The starting design is a 71-residue minibinder built from a sheet of strands and accompanying helices, and it has no well-defined position on its target, a Glyoxalase/Bleomycin resistance protein/Dioxygenase superfamily protein from Alphaproteobacteria.

Target: MTFLNLVVLRAKDVARLGQFYEALGLSFVRERHGSGPEHLAATAGGMTLEIYPWAQGRGTEGLRIGFQVDDVEMRLAAALAQGATLVTAFKDGPWGPRAVVTDPEGHIVELAGAAS

Starting design: DNVTIRLHEFNVSLDGRRYEMYIVQIRRGGRTRYYVSVDGEFFAFESERDLRRFLRRYRDDEERILRRLQQ

Here is the predicted structure of the unmutated complex.
């Protein structure tokens, strides 16, 4: 059995991006693995989301990640207050509530609630 | 449902200090909810009346904020 257990985002401003995802309901801790860079890590649904600094080259902008959240409307409002850009306005359709934003570093973030 | 979302930014004063306040209006089916982010705190209000009650602490800014939200 294979499970997705880790996603890594690269950020120019690690602390700011951490604050953005905390507005979605995540809790980060500061970590360091061996002699590597300090980063942020949060666990959600048995998976780890990490935010690492990047110094050169292309980061992870354009990456799309989805979150099941407790209140899509509330989390969307919190995300916008933290500098998100709206991509798809809030809709409460047959598949449940959904909205899409970009975070401050250009990652695409889907917020979804439970269907039916 | 037709959903309207509006984000507003304000610089507000409380007890001689200034803060950035963000207010998000979300209108669905004729009802409007208000979400306020200020000084690291986040609040939700189900009506303009409840929001107005909260905004009274920002005496110098209350009416200006409410007028912009009503446009």
């Amino acid at each position: 059995m294979t499970f997705l257990n880790l996603v890594v985002l690269r950020a120019k401003d690690v602390a700011r991006l951490g604050q953005f995802y905390e507005a979605l309901g995540l809790s980060f801790v500061r970590e360091r693995h061996g002699s590597g860079p300090e980063h942020l890590a949060a666990t959600a649904g048995g998976m780890t989301l990490e935010i690492y600094p990047w110094a050169q080259g292309r980061g992870t902008e354009g990456l799309r990640i989805g979150f099941q959240v407790d209140d899509v409307e509330m989390r969307l409002a919190a995300a916008l207050a933290q500098g998100a850009t709206l991509v798809t306005a809030f809709k409460d359709g047959p598949w449940g509530p959904r909205a899409v934003v970009t975070d401050p570093e250009g990652h695409i973030v889907e917020l979804a609630g439970a269907a039916s | 449902d037709n959903v309207t979302i509006r984000l507003h930014e304000f610089n507000v004063s409380l007890d001689g200090r200034r803060y950035e306040m963000y207010i998000v209006q979300i209108r669905r089916g004729g009802r409007t909810r208000y979400y306020v982010s200020v000084d690291g705190e986040f609040f939700a209000f189900e009506s303009e009346r409840d929001l107005r009650r909260f905004l009274r602490r920002y005496r110098d800014d209350e009416e200006r904020i409410l007028r912009r939200l009503q446009q």

All structures and outcomes here are computed rather than measured, and may not reflect real binding. Each candidate is made from the working design, the best one so far, and compared with it.

## Candidate 1: S37P

Binder Ser37 lies in the third strand and has no assignable target partner. Introducing S37P is predicted to lower binding. The placement remains uncertain, but proline lacks a backbone NH and may disturb the sheet.

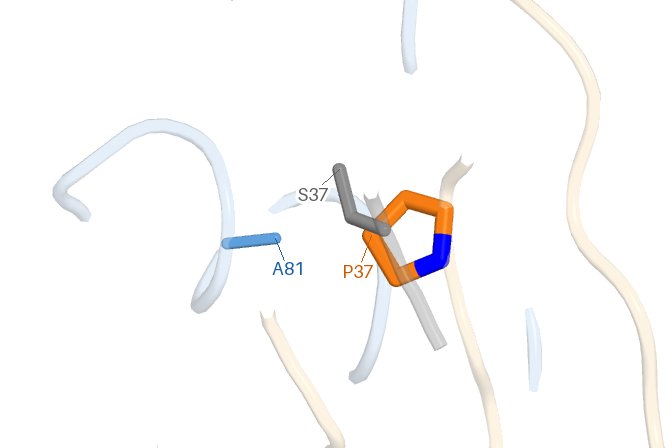
S37P near target Ala81, with the old side chain gray, the new one orange and the target blue. Dashes in these pictures mark polar contacts in a single prediction; the text counts only contacts that most of the models share.

## Candidate 2: E63D

Binder Glu63, in the second helix, also has no known partner. The predicted effect of E63D on binding is roughly null. Asp63 keeps the charge and makes no lasting target contact, which may be why little changes. The substitution is not kept.

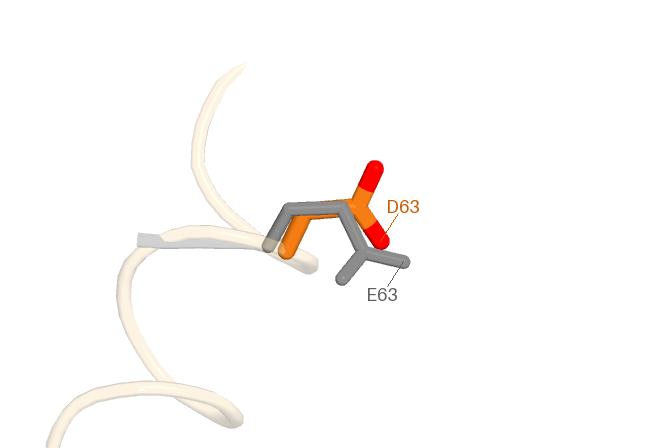
E63D, with no target residue close enough to draw.

## Candidate 3: R28F

Binder Arg28, whose contacts are undefined, sits in the second strand. R28F is expected to leave the binder less able to bind. Trading the charge for an aromatic ring yields no reliable placement, so contacts cannot explain the loss.

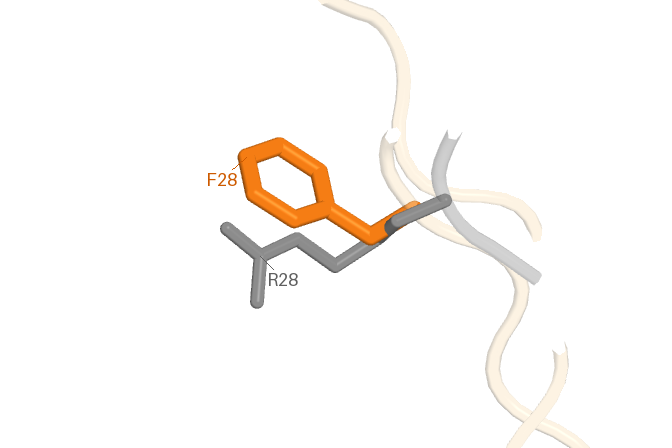
R28F, with the old binder laid onto the new pose and no target residue close enough to draw.

## Candidate 4: I26D

Binder Ile26 belongs to the same strand and likewise lacks a defined partner. Versus the working design, I26D is predicted to bind worse. The complex stays unresolved, though aspartate's poor fit to strands may contribute.

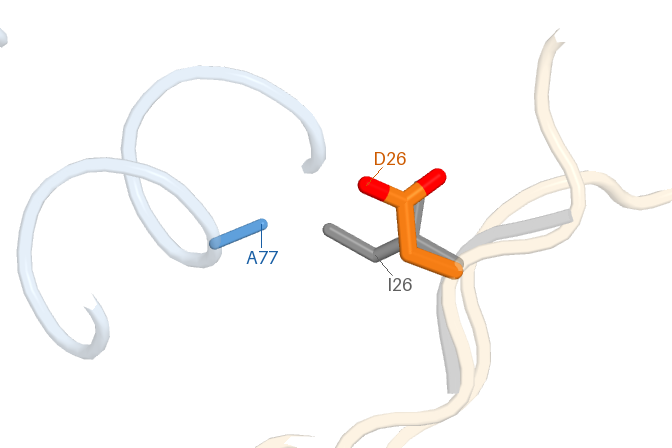
I26D near target Ala77, with the old binder laid onto the new pose.

## Candidate 5: F42Y

Binder Phe42, in the fourth strand, has no established contacts. Introducing F42Y, which adds a hydroxyl to the ring, is predicted to lower binding. No dependable interface emerges to show why, and the starting sequence remains the working design.

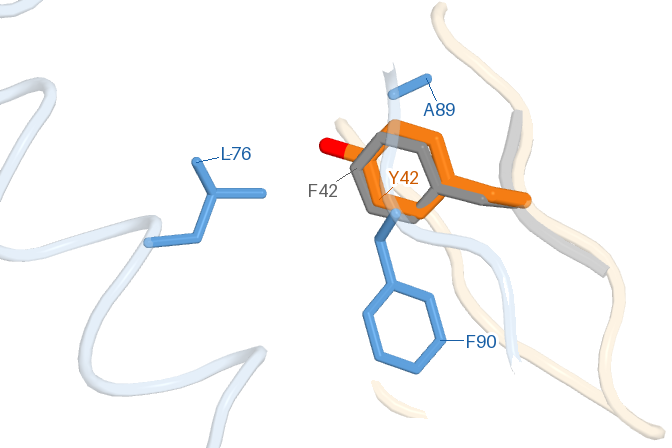
F42Y with target Leu76, Ala89 and Phe90, the old binder laid onto the new pose.

## Candidate 6: V3T

Binder Val3 occupies a loop near the amino terminus, with no assignable contacts. The computed effect of V3T on binding is strongly favorable. Thr3 rests against target Phe90 and hydrogen-bonds to its backbone. Threonine keeps valine's branched shape while supplying a hydroxyl, which in this sequence may help settle the binder in one position. V3T is carried forward.

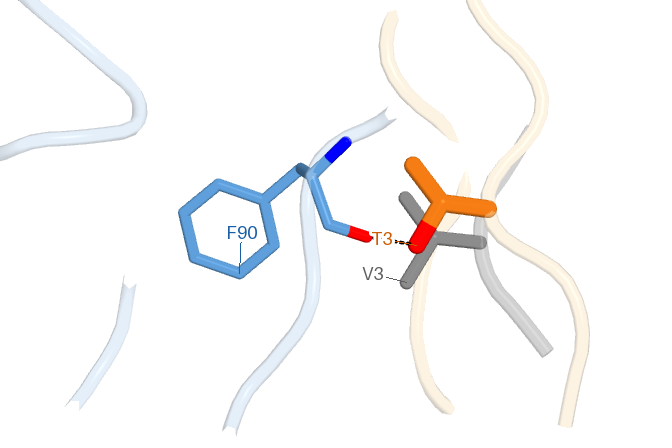
V3T beside target Phe90.

## Candidate 7: Y22E

Binder Tyr22, in the second strand, lies against target Ala81. Y22E is expected to leave the binder far less able to bind, and the defined placement disappears. A charged carboxylate is probably a poor replacement for a broad ring over alanine's methyl group.

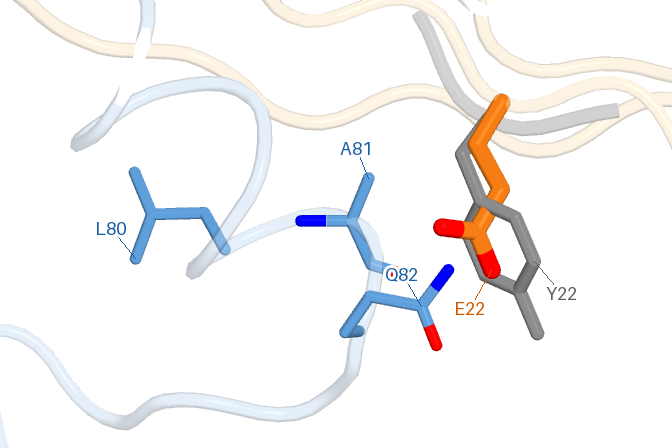
Y22E with target Leu80, Ala81 and Gln82.

## Candidate 8: Y35F

Binder Tyr35, in the third strand, touches target Glu73, Met74 and Ala77 and hydrogen-bonds to that glutamate. Versus the working design, Y35F is predicted to bind better.

Phe35 keeps the same neighbors without the hydrogen bond. Elsewhere, binder Arg33 gains a salt bridge to target Asp71, while binder Val24 loses touch with target Leu80. The hydroxyl may have cost more to remove from water than its bond repaid on this partly nonpolar surface. Y35F joins the working design.

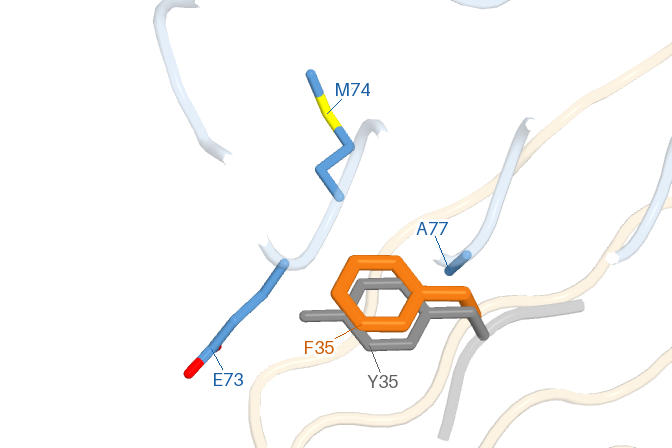
Y35F with target Glu73, Met74 and Ala77.

## Candidate 9: I5F+I26S+R28I

Binder Ile5, in the first strand, touches target Phe90, and binder Ile26 touches target Glu73. Binder Arg28 lies against both of these target residues and forms salt bridges with target Glu73 and Asp92. Introducing I5F+I26S+R28I is predicted to leave binding about the same.

Phe5 spreads over target Glu73, Leu76, Leu80 and Phe90, and Ser26 adds a hydrogen bond to target Glu73. Ile28 keeps the packing but cannot pair charges. Gains may offset losses, although the individual effects cannot be separated. The working design is unchanged.

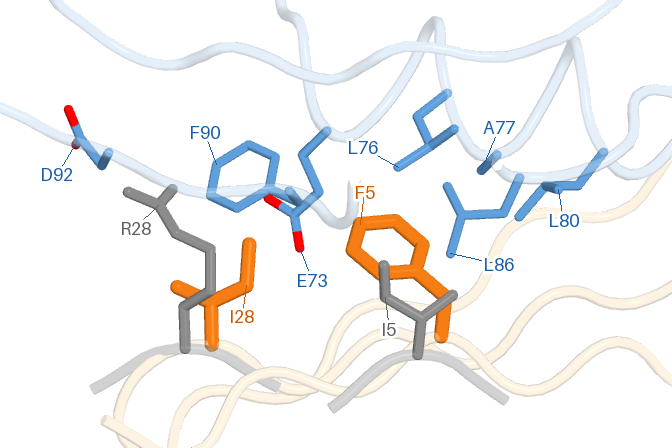
I5F and R28I with target residues including Glu73, Leu76, Leu80, Phe90 and Asp92.

## Candidate 10: F42Y

Binder Phe42 now rests on target Ala77 and Ala78. In this setting, the computed effect of F42Y on binding is strongly unfavorable, and the binder no longer has a clear position. Alanine side chains offer a hydroxyl no partner, so the position probably needs a wholly nonpolar ring. The earlier result for F42Y points the same way.

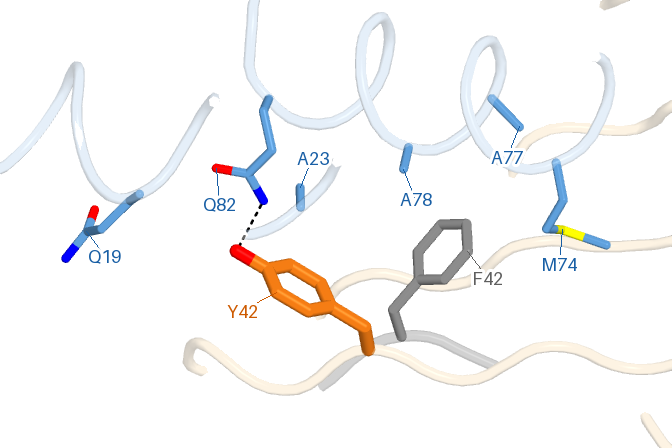
F42Y with target Gln19, Ala23, Met74, Ala77, Ala78 and Gln82.

## Candidate 11: D1Y+I26V+R33Y

The binder's terminal Asp1 only grazes target Phe90, and its Ile26 touches target Glu73. Binder Arg33, in the third strand, forms salt bridges with target Asp71 and Glu73. D1Y+I26V+R33Y is expected to leave the binder far less able to bind.

The binder shifts, leaving Tyr1 without a steady partner and placing Val26 and Tyr33 on target Met74. Binder Thr3 gains a hydrogen bond to target Glu73, and binder Ile5 reaches target Leu76. However, binder Thr3 and Arg28 stop packing against target Phe90, and Arg28 loses its bridge to target Asp92. Lost charge pairing is a plausible cause, but no single substitution can be blamed.

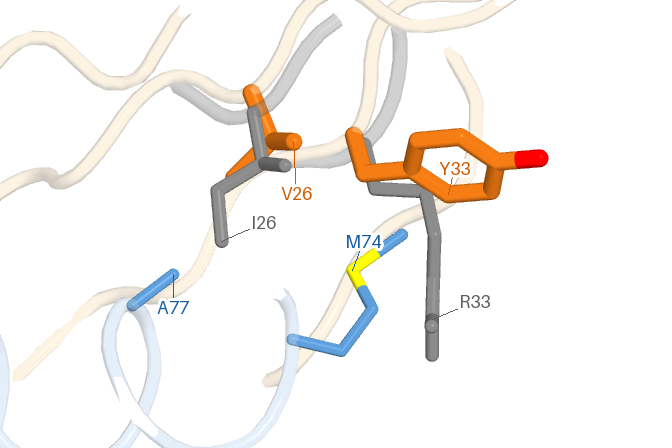
I26V and R33Y with target Met74 and Ala77, the old binder laid onto the new pose.

## Candidate 12: I5Q+Y22L+S37A

Binder Ile5 touches target Phe90, while binder Tyr22 covers target Ala81 and binder Ser37 just brushes it. Versus the working design, I5Q+Y22L+S37A is predicted to bind far worse.

Gln5 meets target Ala89 and hydrogen-bonds to the backbone of target Phe90. Leu22 touches target Leu80 and Ala81, Ala37 remains marginal, and binder Arg28 gains packing against target Asp92. These contacts do not explain so large a loss, though a polar amide may be ill suited to the nonpolar surroundings of position 5.

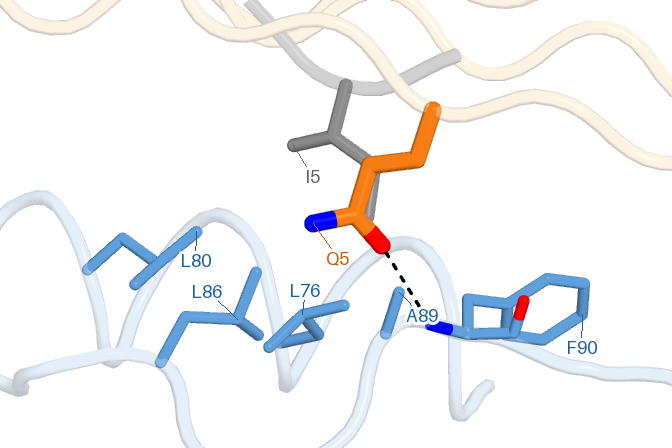
I5Q with target Leu76, Leu80, Leu86, Ala89 and Phe90.

## Candidate 13: T3V+E20Q+V24A

Binder Thr3 now touches target Phe90 without its earlier hydrogen bond. In the binder's second strand, Glu20 has no lasting partner and Val24 meets target Ala77. Introducing T3V+E20Q+V24A is predicted to raise binding.

The restored Val3 touches target Glu73 and Phe90, Gln20 still lacks a steady contact, and Ala24 stays on target Ala77. The binder shifts so that its Ile5 gains target Leu76, Ala77 and Leu80, while its Tyr22 leaves target Ala81 and its Ile26 and Phe35 leave target Glu73. The smaller alanine may let the sheet settle differently on the target helix, making the threonine hydroxyl dispensable, but no substitution is tested alone. All three are carried forward.

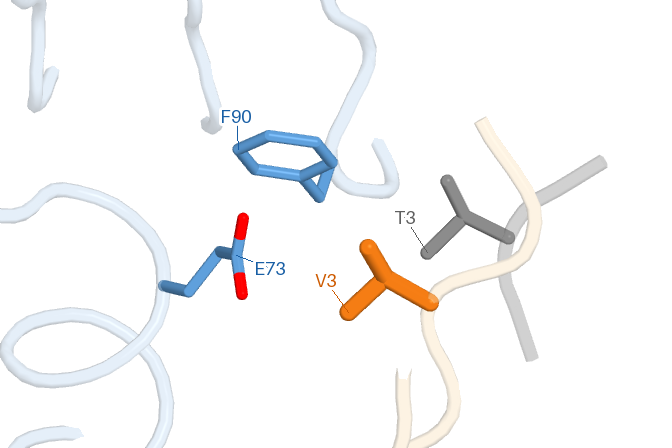
T3V with target Glu73 and Phe90.

## Candidate 14: R28Y

Binder Arg28 forms salt bridges with target Glu73 and Asp92. The predicted effect of R28Y on binding is unfavorable.

Tyr28 lies against target Glu73 and Phe90, but binder Val3 loses its contact with that glutamate and binder Arg33 loses its bridge to it. A neutral ring seems to serve this acidic patch less well than arginine. The earlier tolerance of R28I may have depended on the accompanying substitutions.

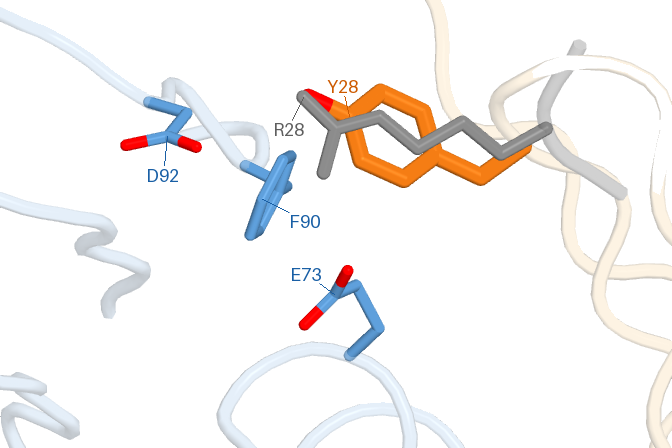
R28Y with target Glu73, Phe90 and Asp92.

## Candidate 15: I5V

Binder Ile5 sits among target Leu76, Ala77 and Leu80. I5V is expected to leave the binder less able to bind. Val5 keeps target Ala77 and Leu80 but falls short of Leu76. The shorter side chain probably covers this hydrophobic patch less fully, and a new contact between binder Phe35 and target Met74 does not appear to compensate.

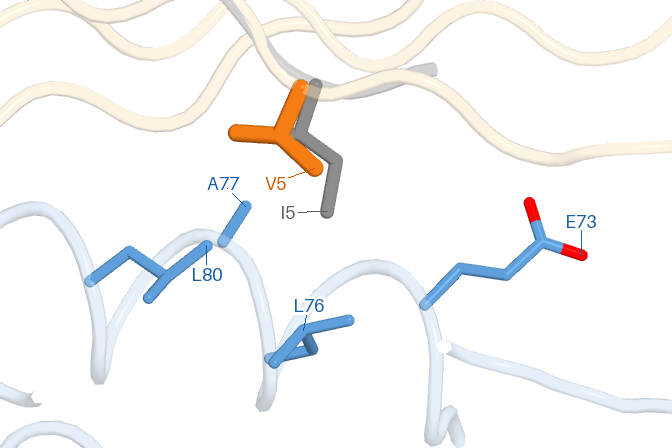
I5V with target Glu73, Leu76, Ala77 and Leu80.

## Candidate 16: V3W

Binder Val3 touches target Glu73 and Phe90. Versus the working design, V3W is predicted to bind far worse.

Trp3 keeps those neighbors and adds target Leu76, which binder Ile5 loses. Binder Leu7 also leaves target Ala81, while binder Phe35 gains target Ala77. The bulky indole may win its own contact at the cost of unseating the first strand.

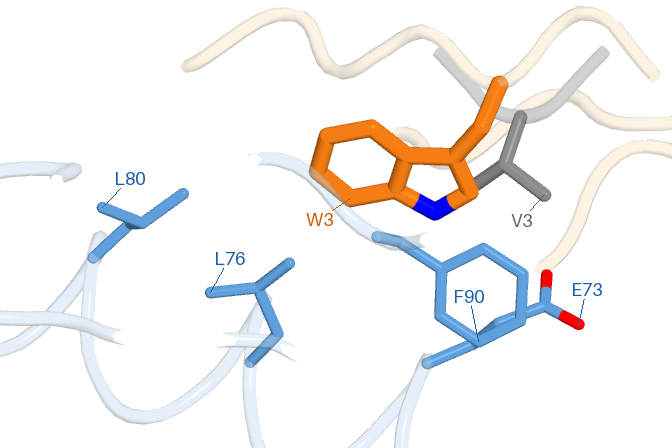
V3W with target Glu73, Leu76, Leu80 and Phe90.

## Candidate 17: F35L

Binder Phe35 now lies over target Ala78 and Ala81. Introducing F35L is predicted to lower binding sharply.

Leu35 instead meets target Met74, Ala77 and Ala78. Binder Arg28 and Phe42 gain packing against target Asp92 and Ala78, respectively. However, binder Leu7 loses target Leu80, binder Ala24 loses target Ala77, and binder Ser37 gives up its hydrogen bond to target Gln82. These scattered losses suggest that the flat ring helps seat the whole sheet. F35L is not kept.

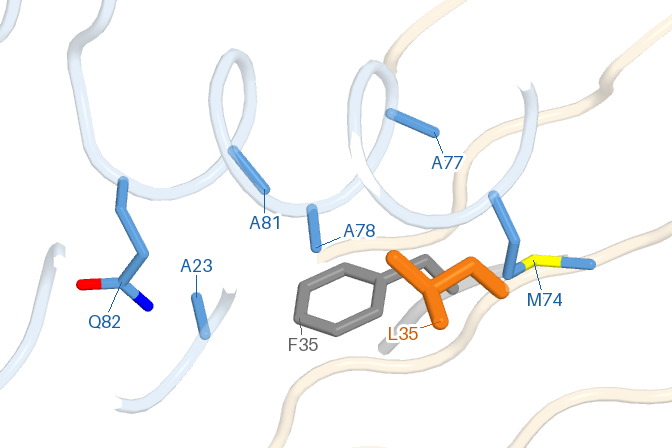
F35L with target Ala23, Met74, Ala77, Ala78, Ala81 and Gln82.

## The final design and the target's preferences

The best design overall is candidate 13, which has a confidently modelled interface and is predicted to bind far better than the start. Because position 3 has returned to valine, its net change is E20Q+V24A+Y35F.

Final design: DNVTIRLHEFNVSLDGRRYQMYIAQIRRGGRTRYFVSVDGEFFAFESERDLRRFLRRYRDDEERILRRLQQ

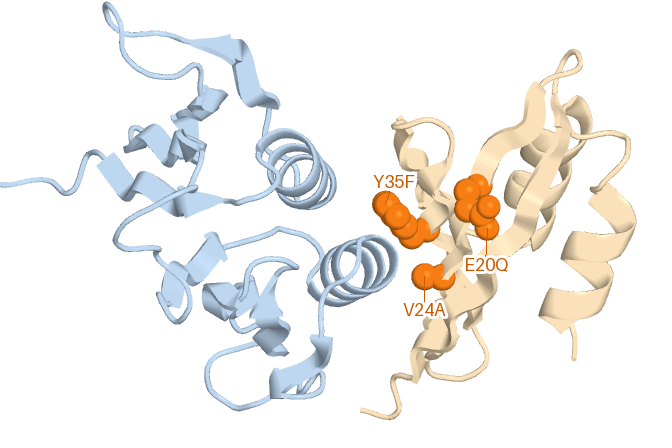
The whole final complex, with the target pale blue, the binder pale orange and the side chains that differ from the start as orange spheres.

The predictions favor a nonpolar sheet face laid along the target helix bearing Met74, Leu76, Ala77, Ala78, Leu80 and Ala81. Binder Ile5, Leu7, Ala24, Ile26, Phe35 and Ala44 cover this surface. Position 5 does best with a hydrophobic side chain longer than valine, and position 35 with phenylalanine over tyrosine or leucine. Alanine fits at position 24, though its own contribution is not isolated. Binder Phe42 extends the interface to target Gln19, Glu22, Ala23 and Gln82, beside hydrogen bonds from binder Ser37 to target Gln82 and from the binder's Gly40 backbone to target Gln19.

At the acidic edge, the predictions favor positive charge, with binder Arg28 facing target Glu73 and Asp92, and binder Arg33 facing target Asp71 and Glu73. Binder Glu46 lies near target Asp71, a possible repulsion that remains untested. Beside target Phe90, binder position 3 suits a small branched residue, threonine or valine depending on the surrounding sequence.

On the binder, the predictions argue against tryptophan at position 3, an aromatic ring in place of Arg28, a ring hydroxyl at 35 or 42, acidic side chains at 22 or 26, and proline in the strand at 37.